Client: A methionine at the very tip of the target chain forms part of this site, beside a stretch of strand and a helix. The target is a MaoC family dehydratase, and the binder is an 88-residue minibinder.

Target sequence: MADYYLEDFEPGHTYTSATHTISNEEALDFARRYDPQYFHLDPVAARDSVFGGLVLGGFQTAALAWALVLKTGMFDKSALAGIGLDELRWHKPVRPGDSLRCDFTLLDARVSRSHTDRGVARFRYEVKNQRDETVLSLIMIQMLRRRPGLVGA

Starting binder: SAVIESDAKMIFEALKKGDPHNAVGIGLGEVTNDIDNLPAALAQLKSVMAQASELAKKSSPKVQKLMEEAKKAVEEILREKGIEVDLN

Predicted complex (target, then binder):
């Protein structure tokens, strides 16, 4: 198996992660730590919310997207840093019991002018649920190594 | 289950496109997504790979060969992480 380096990703090509099914325990754990709102914590009280029931916090879904992509192992040797993200949108509620995957498409990549051993890649993430609906989208901006030995190529 | 069937299809489709590294990545994700319950994660990996193998058998000798290579790659990577699994 070969890790993907900056040049190994093809512009316009969509890659995908494995599927993760969200447990009640992981949803409550995140909410208690990072997003302690009643509609993330209390399934009875959540029935009176605009969501009509318990939902994940949107930032948990974003963290899951990042984790799903990294857990492919495709970035294990190339990832240097996350630089930022653009155009984050929460399209649909996500609930405990949902099964999520992340599709990620390379939009573009540029070799760094300051450090020719690396560059910046922009990926469109689309998180899909078990009904193949997009629940979250964003553009992930990350610094990746170039494949060793590919200097001046 | 629906997750196993979906992930197996995604592995098979990646191999058909000539993208064996993404196929290996999906397989690894079955374990890394649920590392806290390793027996269940390995059981799911075995099921996903078995179903992807069945799809590969119905496709072509080239895809079958890529499927066998993907299984060995997943086994080798997991072994480097201290995890033993037989995907035959």
């Amino acid at each position: 198996m070969a890790d993907y380096y900056l040049e190994d990703f093809e512009p316009g090509h969509t890659y995908t992660s494995a599927t993760h099914t969200i447990s009640n325990e992981e949803a409550l754990d995140f909410a208690r730590r990072y997003d302690p709102q009643y509609f993330h914590l209390d399934p009875v009280a959540a029935r009176d919310s605009v969501f009509g029931g318990l939902v994940l916090g949107g930032f948990q879904t974003a963290a899951l997207a990042w984790a799903l992509v990294l857990k492919t192992g495709m970035f294990d040797k190339s990832a240097l840093a996350g630089i930022g993200l653009d155009e984050l949108r929460w399209h649909k509620p996500v609930r405990p019991g949902d099964s999520l995957r992340c599709d990620f498409t390379l939009l573009d990549a540029r070799v760094s002018r300051s450090h020719t051993d690396r560059g910046v890649a922009r990926f469109r993430y689309e998180v899909k649920n078990q009904r193949d609906e997009t629940v979250l989208s964003l553009i992930m901006i990350q610094m990746l190594r170039r494949r060793p030995g590919l200097v001046g190529a | 289950s629906a997750v196993i069937e979906s992930d197996a299809k995604m592995i098979f489709e990646a191999l058909k496109k000539g993208d064996p590294h993404n196929a290996v990545g999906i397989g690894l994700g079955e374990v890394t997504n649920d590392i806290d319950n390793l027996p269940a994660a390995l059981a799911q990996l075995k099921s996903v790979m078995a179903q992807a193998s069945e799809l590969a058998k119905k496709s072509s000798p080239k895809v079958q060969k890529l499927m066998e290579e993907a299984k060995k790659a997943v086994e080798e990577i997991l072994r480097e992480k201290g995890i033993e699994v037989d995907l035959n």

Consultant: Nothing here comes from an assay; the structures and all effects on binding are a model's predictions. Each design is compared with the reference, meaning the best binder so far, which is initially your starting sequence.

Client: What does H21V do, in the binder's second helix?

Consultant: It is predicted to be harmful. Binder H21 rests against M1, A2 and Y4 in the target's N-terminal loop. With valine the binder has no reliable placement, perhaps because a short, branched side chain cannot span that loop.

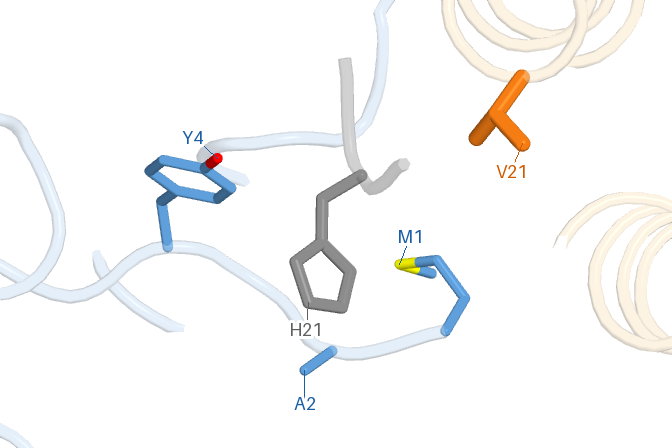
H21V overlaid on the reference pose, with the old side chain gray, the new one orange, and target M1, A2 and Y4 blue. The close-ups each come from a single predicted structure, whose polar contacts are dashed; the text goes by what most predictions agree on, which may be fewer bonds.

Client: And N22D, next door?

Consultant: That design is predicted to bind worse. Binder N22 lies against target Y15 and hydrogen-bonds to the backbone of T16. Aspartate has a similar shape but is charged and lacks the amide's hydrogen-bond donor. That may be the cause, though the variant's pose is uncertain.

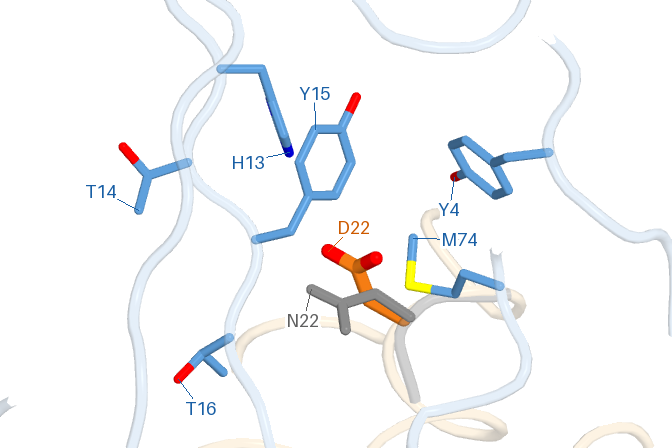
N22D overlaid on the reference pose, near target Y15, T16 and M74.

Client: What about N33M, further along that helix?

Consultant: It is predicted to be deleterious. Binder N33 only grazes target A18, T19, H20, L68 and K71, and the methionine design cannot be placed with confidence. Such light contacts do not explain the loss.

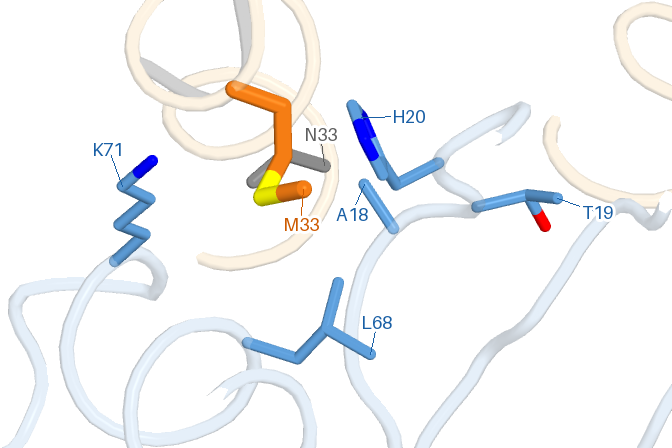
N33M overlaid on the reference pose, with target A18, T19, H20, L68 and K71.

Client: How does H21R fare?

Consultant: In this sequence, it is predicted to bind worse. Arginine replaces the compact ring against target M1, A2 and Y4 with a long, flexible, charged chain. No dependable pose emerges, so its contacts are unknown.

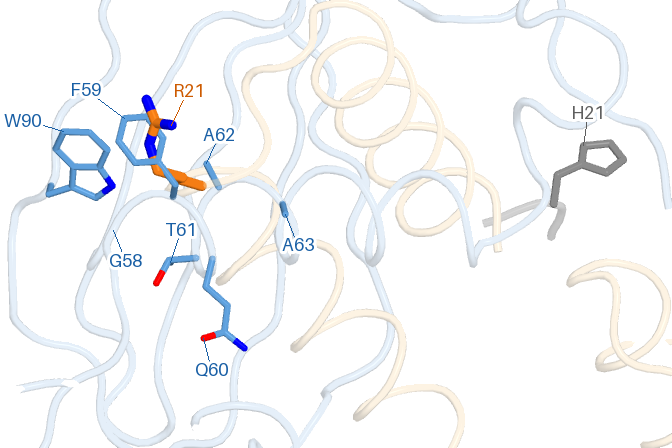
H21R overlaid on the reference pose, with target residues including F59, Q60 and W90.

Client: What happens with N22S?

Consultant: The substitution is predicted to be harmful. Serine is polar, but may be too short to both touch target Y15 and reach the T16 backbone as asparagine does. The modelled complex is too uncertain to confirm that.

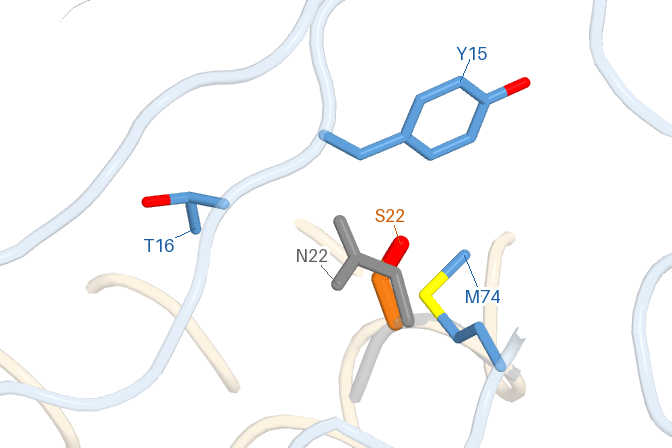
N22S overlaid on the reference pose, beside target Y15, T16 and M74.

Client: And I77R, in the fourth helix?

Consultant: This design is predicted to bind far better. Binder I77 simply leans on target M1. Arginine keeps that contact and adds a salt bridge with target D76 and a hydrogen bond to the G73 backbone. Its charged tip probably pays off by reaching polar groups that a hydrocarbon side chain cannot use. The I77R design becomes the reference.

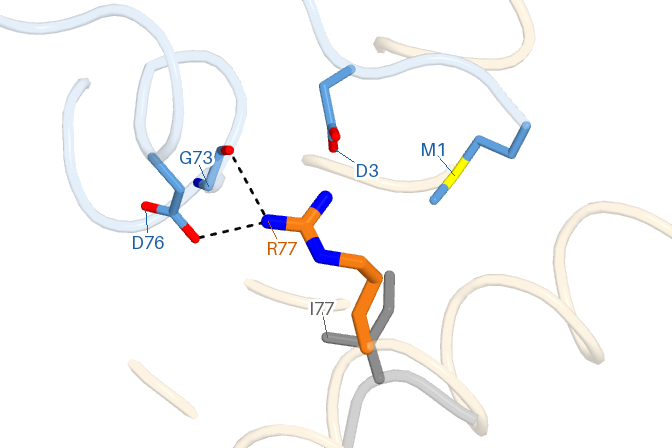
I77R with target M1, D3, G73 and D76.

Client: With R77 in place, what does N22R do?

Consultant: It is predicted to be strongly deleterious. Asparagine sits close to the target strand at Y15 and T16, and arginine may be too long for that spacing. The binder is left without a convincing placement.

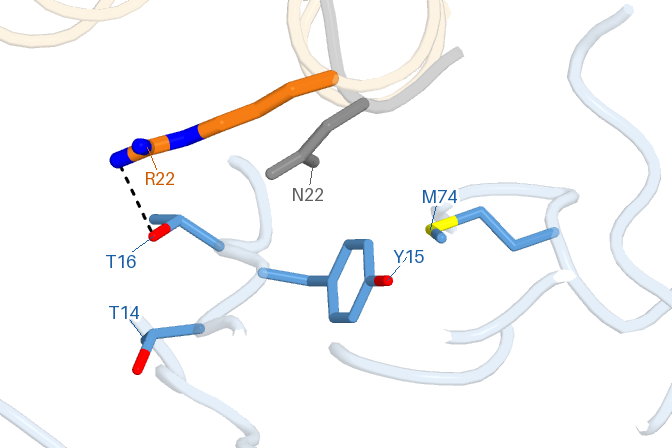
N22R beside target T14, Y15, T16 and M74.

Client: What about I26Q?

Consultant: It is predicted to bind much worse. Binder I26, in the second helix, covers target T16 and A18. Glutamine puts a polar amide where a nonpolar side chain meets methyl groups, which plausibly weakens the packing, although its own pose is unresolved.

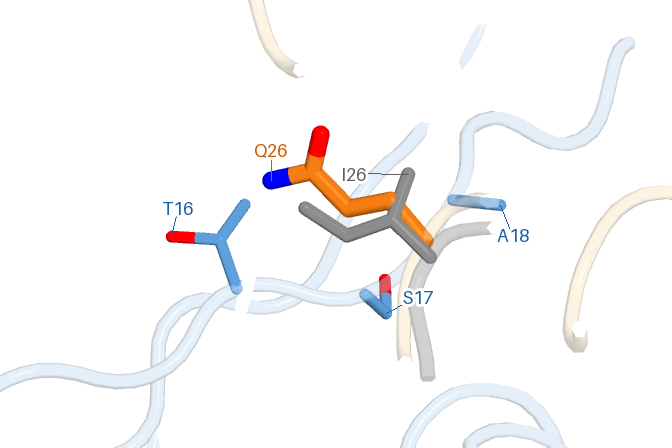
I26Q with target T16, S17 and A18.

Client: And N22W?

Consultant: Tryptophan is predicted to be very harmful. It can donate a hydrogen bond, but its double ring probably cannot fit where asparagine meets target Y15 and the T16 backbone. There is no trustworthy pose to inspect.

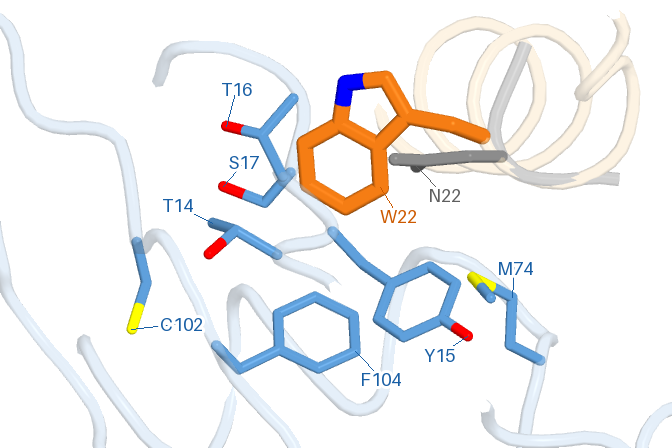
N22W overlaid on the reference pose, near target Y15, T16, M74 and F104.

Client: How does N22D behave in this reference?

Consultant: It is predicted to bind far worse, again with no settled placement. R77 apparently cannot make up for disturbing the asparagine's contacts with target Y15 and T16.

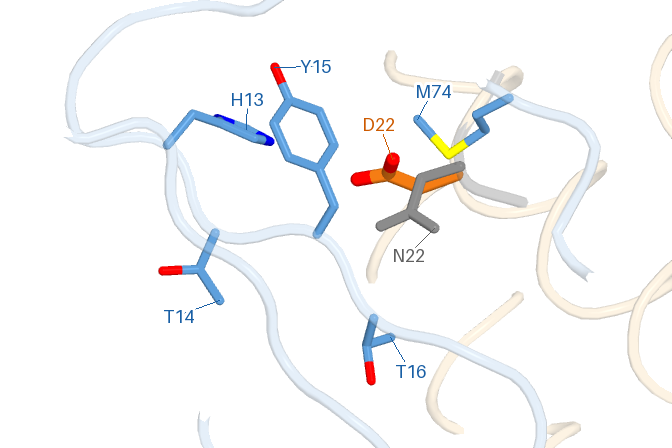
N22D overlaid on the reference pose, with target H13 through T16 and M74.

Client: What does E30Y do, in the second helix?

Consultant: It is predicted to be highly deleterious. Binder E30 hardly reaches target A18, whereas tyrosine sits against it; elsewhere, binder R77 loses contact with target M1. Added local packing need not improve the whole complex, and these changes do not clearly explain so large a drop.

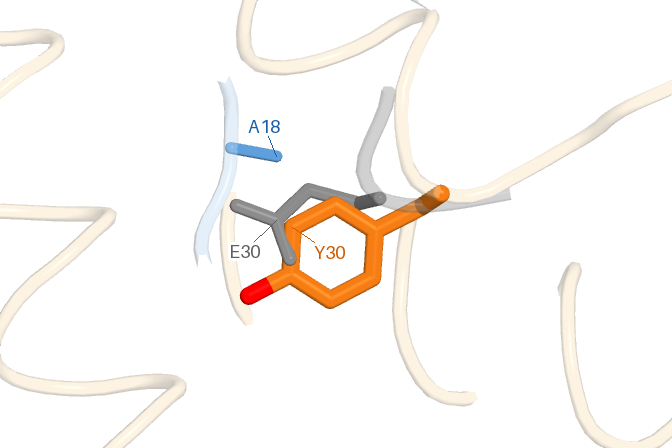
E30Y beside target A18.

Client: And H21R, now alongside R77?

Consultant: Here it is predicted to be beneficial. In the reference, H21 touches target M1, A2 and Y4 and hydrogen-bonds to the A2 backbone. Arginine retains the packing, bonds to the D3 backbone instead, and forms a salt bridge with target D8, though it also approaches the like-charged target R147.

Elsewhere, binder D7 gains contact with target A18, binder I26 with target S17, and binder K17 hydrogen-bonds to the target T14 backbone. Binder M10 and R77 lose touch with target R101 and M1, respectively. Since the same substitution is predicted to be harmful alongside I77, R77 may hold the binder where R21 can reach its partners. The design with both arginines is the new reference.

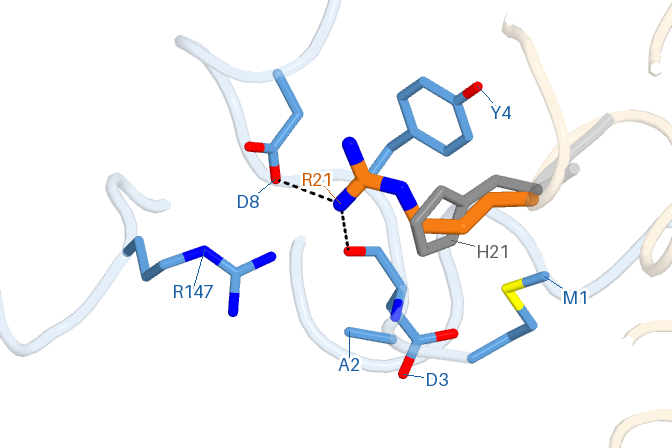
H21R with target M1, A2, D3, Y4, D8 and R147.

Client: What does E30Y do in that background?

Consultant: It is again predicted to bind much worse. Tyrosine turns a glancing contact with target A18 into packing, while binder N22 loses the contact it has with target M74 in this reference. A contact disappears elsewhere in both tyrosine designs, so the ring may shift the binder, but that is tentative.

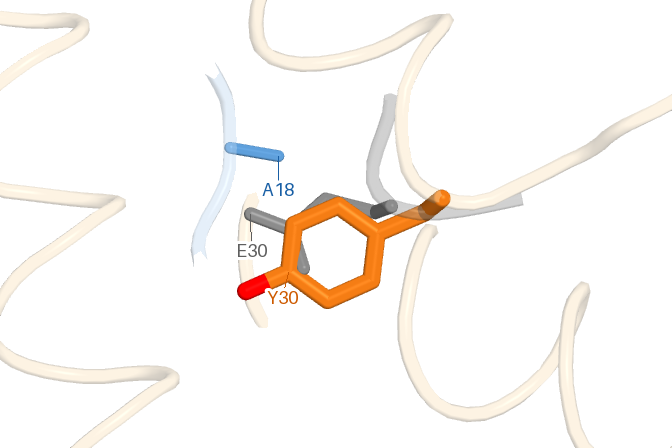
E30Y and target A18.

Client: What about D7S, in the first helix?

Consultant: It is predicted to be very harmful. Binder D7 nestles against target A18 and T19, hydrogen-bonding to both the backbone and side chain of T19. Serine scarcely reaches T19. Binder V3 also loses contact with that threonine, and binder I26 with target S17. A new hydrogen bond from binder N33 to the T19 backbone seems insufficient to replace the aspartate's hold.

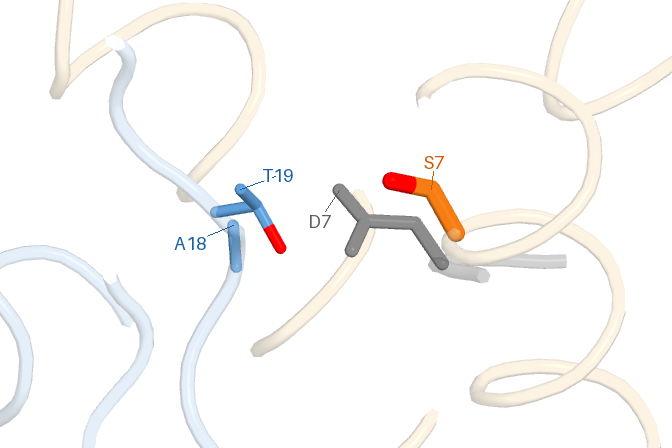
D7S with target A18 and T19.

Client: And N22H?

Consultant: It is predicted to be neutral. Histidine preserves the contact with target Y15 and the hydrogen bond to the T16 backbone. It rests on T16 rather than M74, and its own backbone bonds to target Y4. Binder M10 regains target R101 and binder D19 bonds to Y4, while binder K17 and I26 lose target T14 and S17, respectively. Histidine probably substitutes well because, like asparagine, it is moderately sized, usually uncharged and able to donate a hydrogen bond. The reference keeps N22.

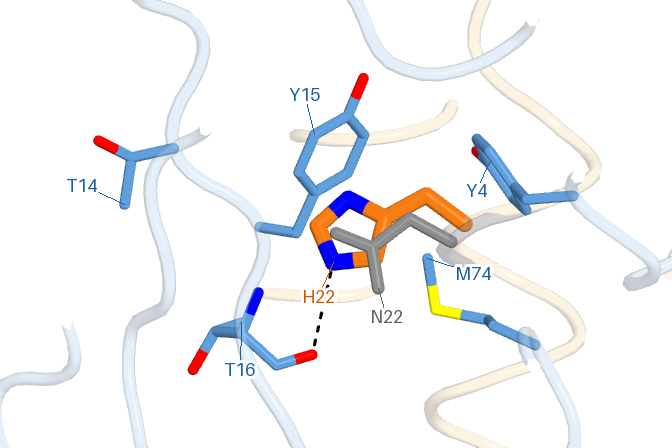
N22H with target Y4, T14, Y15, T16 and M74.

Client: How about T32A, in the second helix?

Consultant: That substitution is predicted to be helpful. Binder T32 touches K71 in the target's helix and hydrogen-bonds to its backbone. Alanine keeps the packing without the bond, and neighbouring binder N33 gains a hydrogen bond to the target T19 backbone. The smaller side chain may let the helix seat better, and alanine also favors helical structure more than threonine does. T32A is carried into the reference.

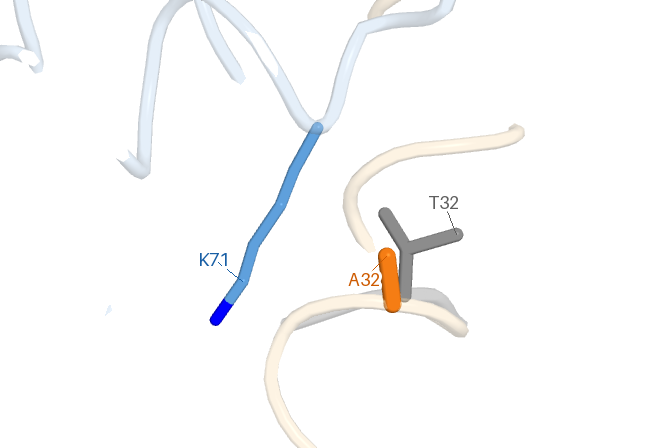
T32A beside target K71.

Client: What does N22D do with A32 present?

Consultant: It is predicted to be strongly deleterious. Asparagine contacts target Y15 and M74 and bonds to the T16 backbone, while the aspartate design has no credible pose. The consistent result across backgrounds suggests that a carboxylate cannot stand in for this amide.

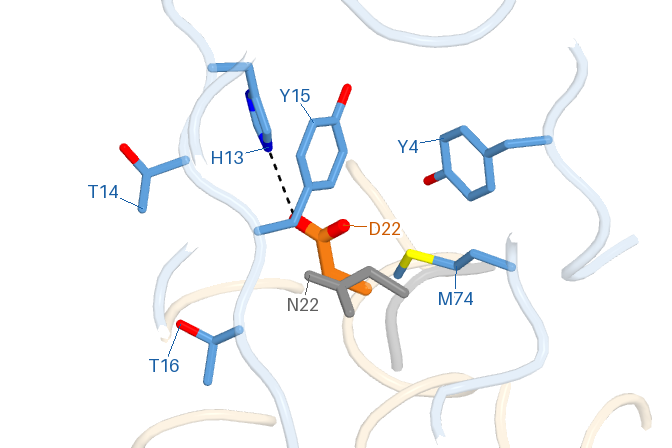
N22D with target Y4, H13, T14, Y15, T16 and M74.

Client: Which design comes out best overall?

Consultant: The one carrying I77R, H21R and T32A. It is predicted to bind far better than the start, with a confidently modelled interface.

Its sequence: SAVIESDAKMIFEALKKGDPRNAVGIGLGEVANDIDNLPAALAQLKSVMAQASELAKKSSPKVQKLMEEAKKAVEERLREKGIEVDLN

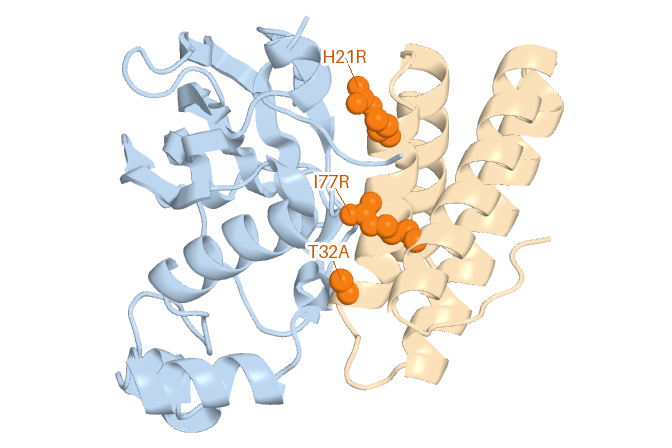
The whole final complex, with the target pale blue, the binder pale orange and side chains that differ from the start as orange spheres.

Client: So what does this target want from a binder?

Consultant: Along target residues 14 to 19, the predictions favor hydrogen bonds to the backbone, supported by nonpolar packing. On the binder, that means aspartate at 7, asparagine or histidine at 22, and a hydrophobic side chain such as isoleucine at 26. They also favor long, positive side chains facing the target's acidic residues: binder R77 pairs with D3 and D76 in the best design, and binder R21 with D8, though R21 is favored only once R77 is present. At binder position 32, a small alanine against target K71 is preferred to threonine.

The predictions argue against charged, very small or very bulky residues at binder position 22, and against serine at 7, valine at 21, glutamine at 26, tyrosine at 30 and methionine at 33.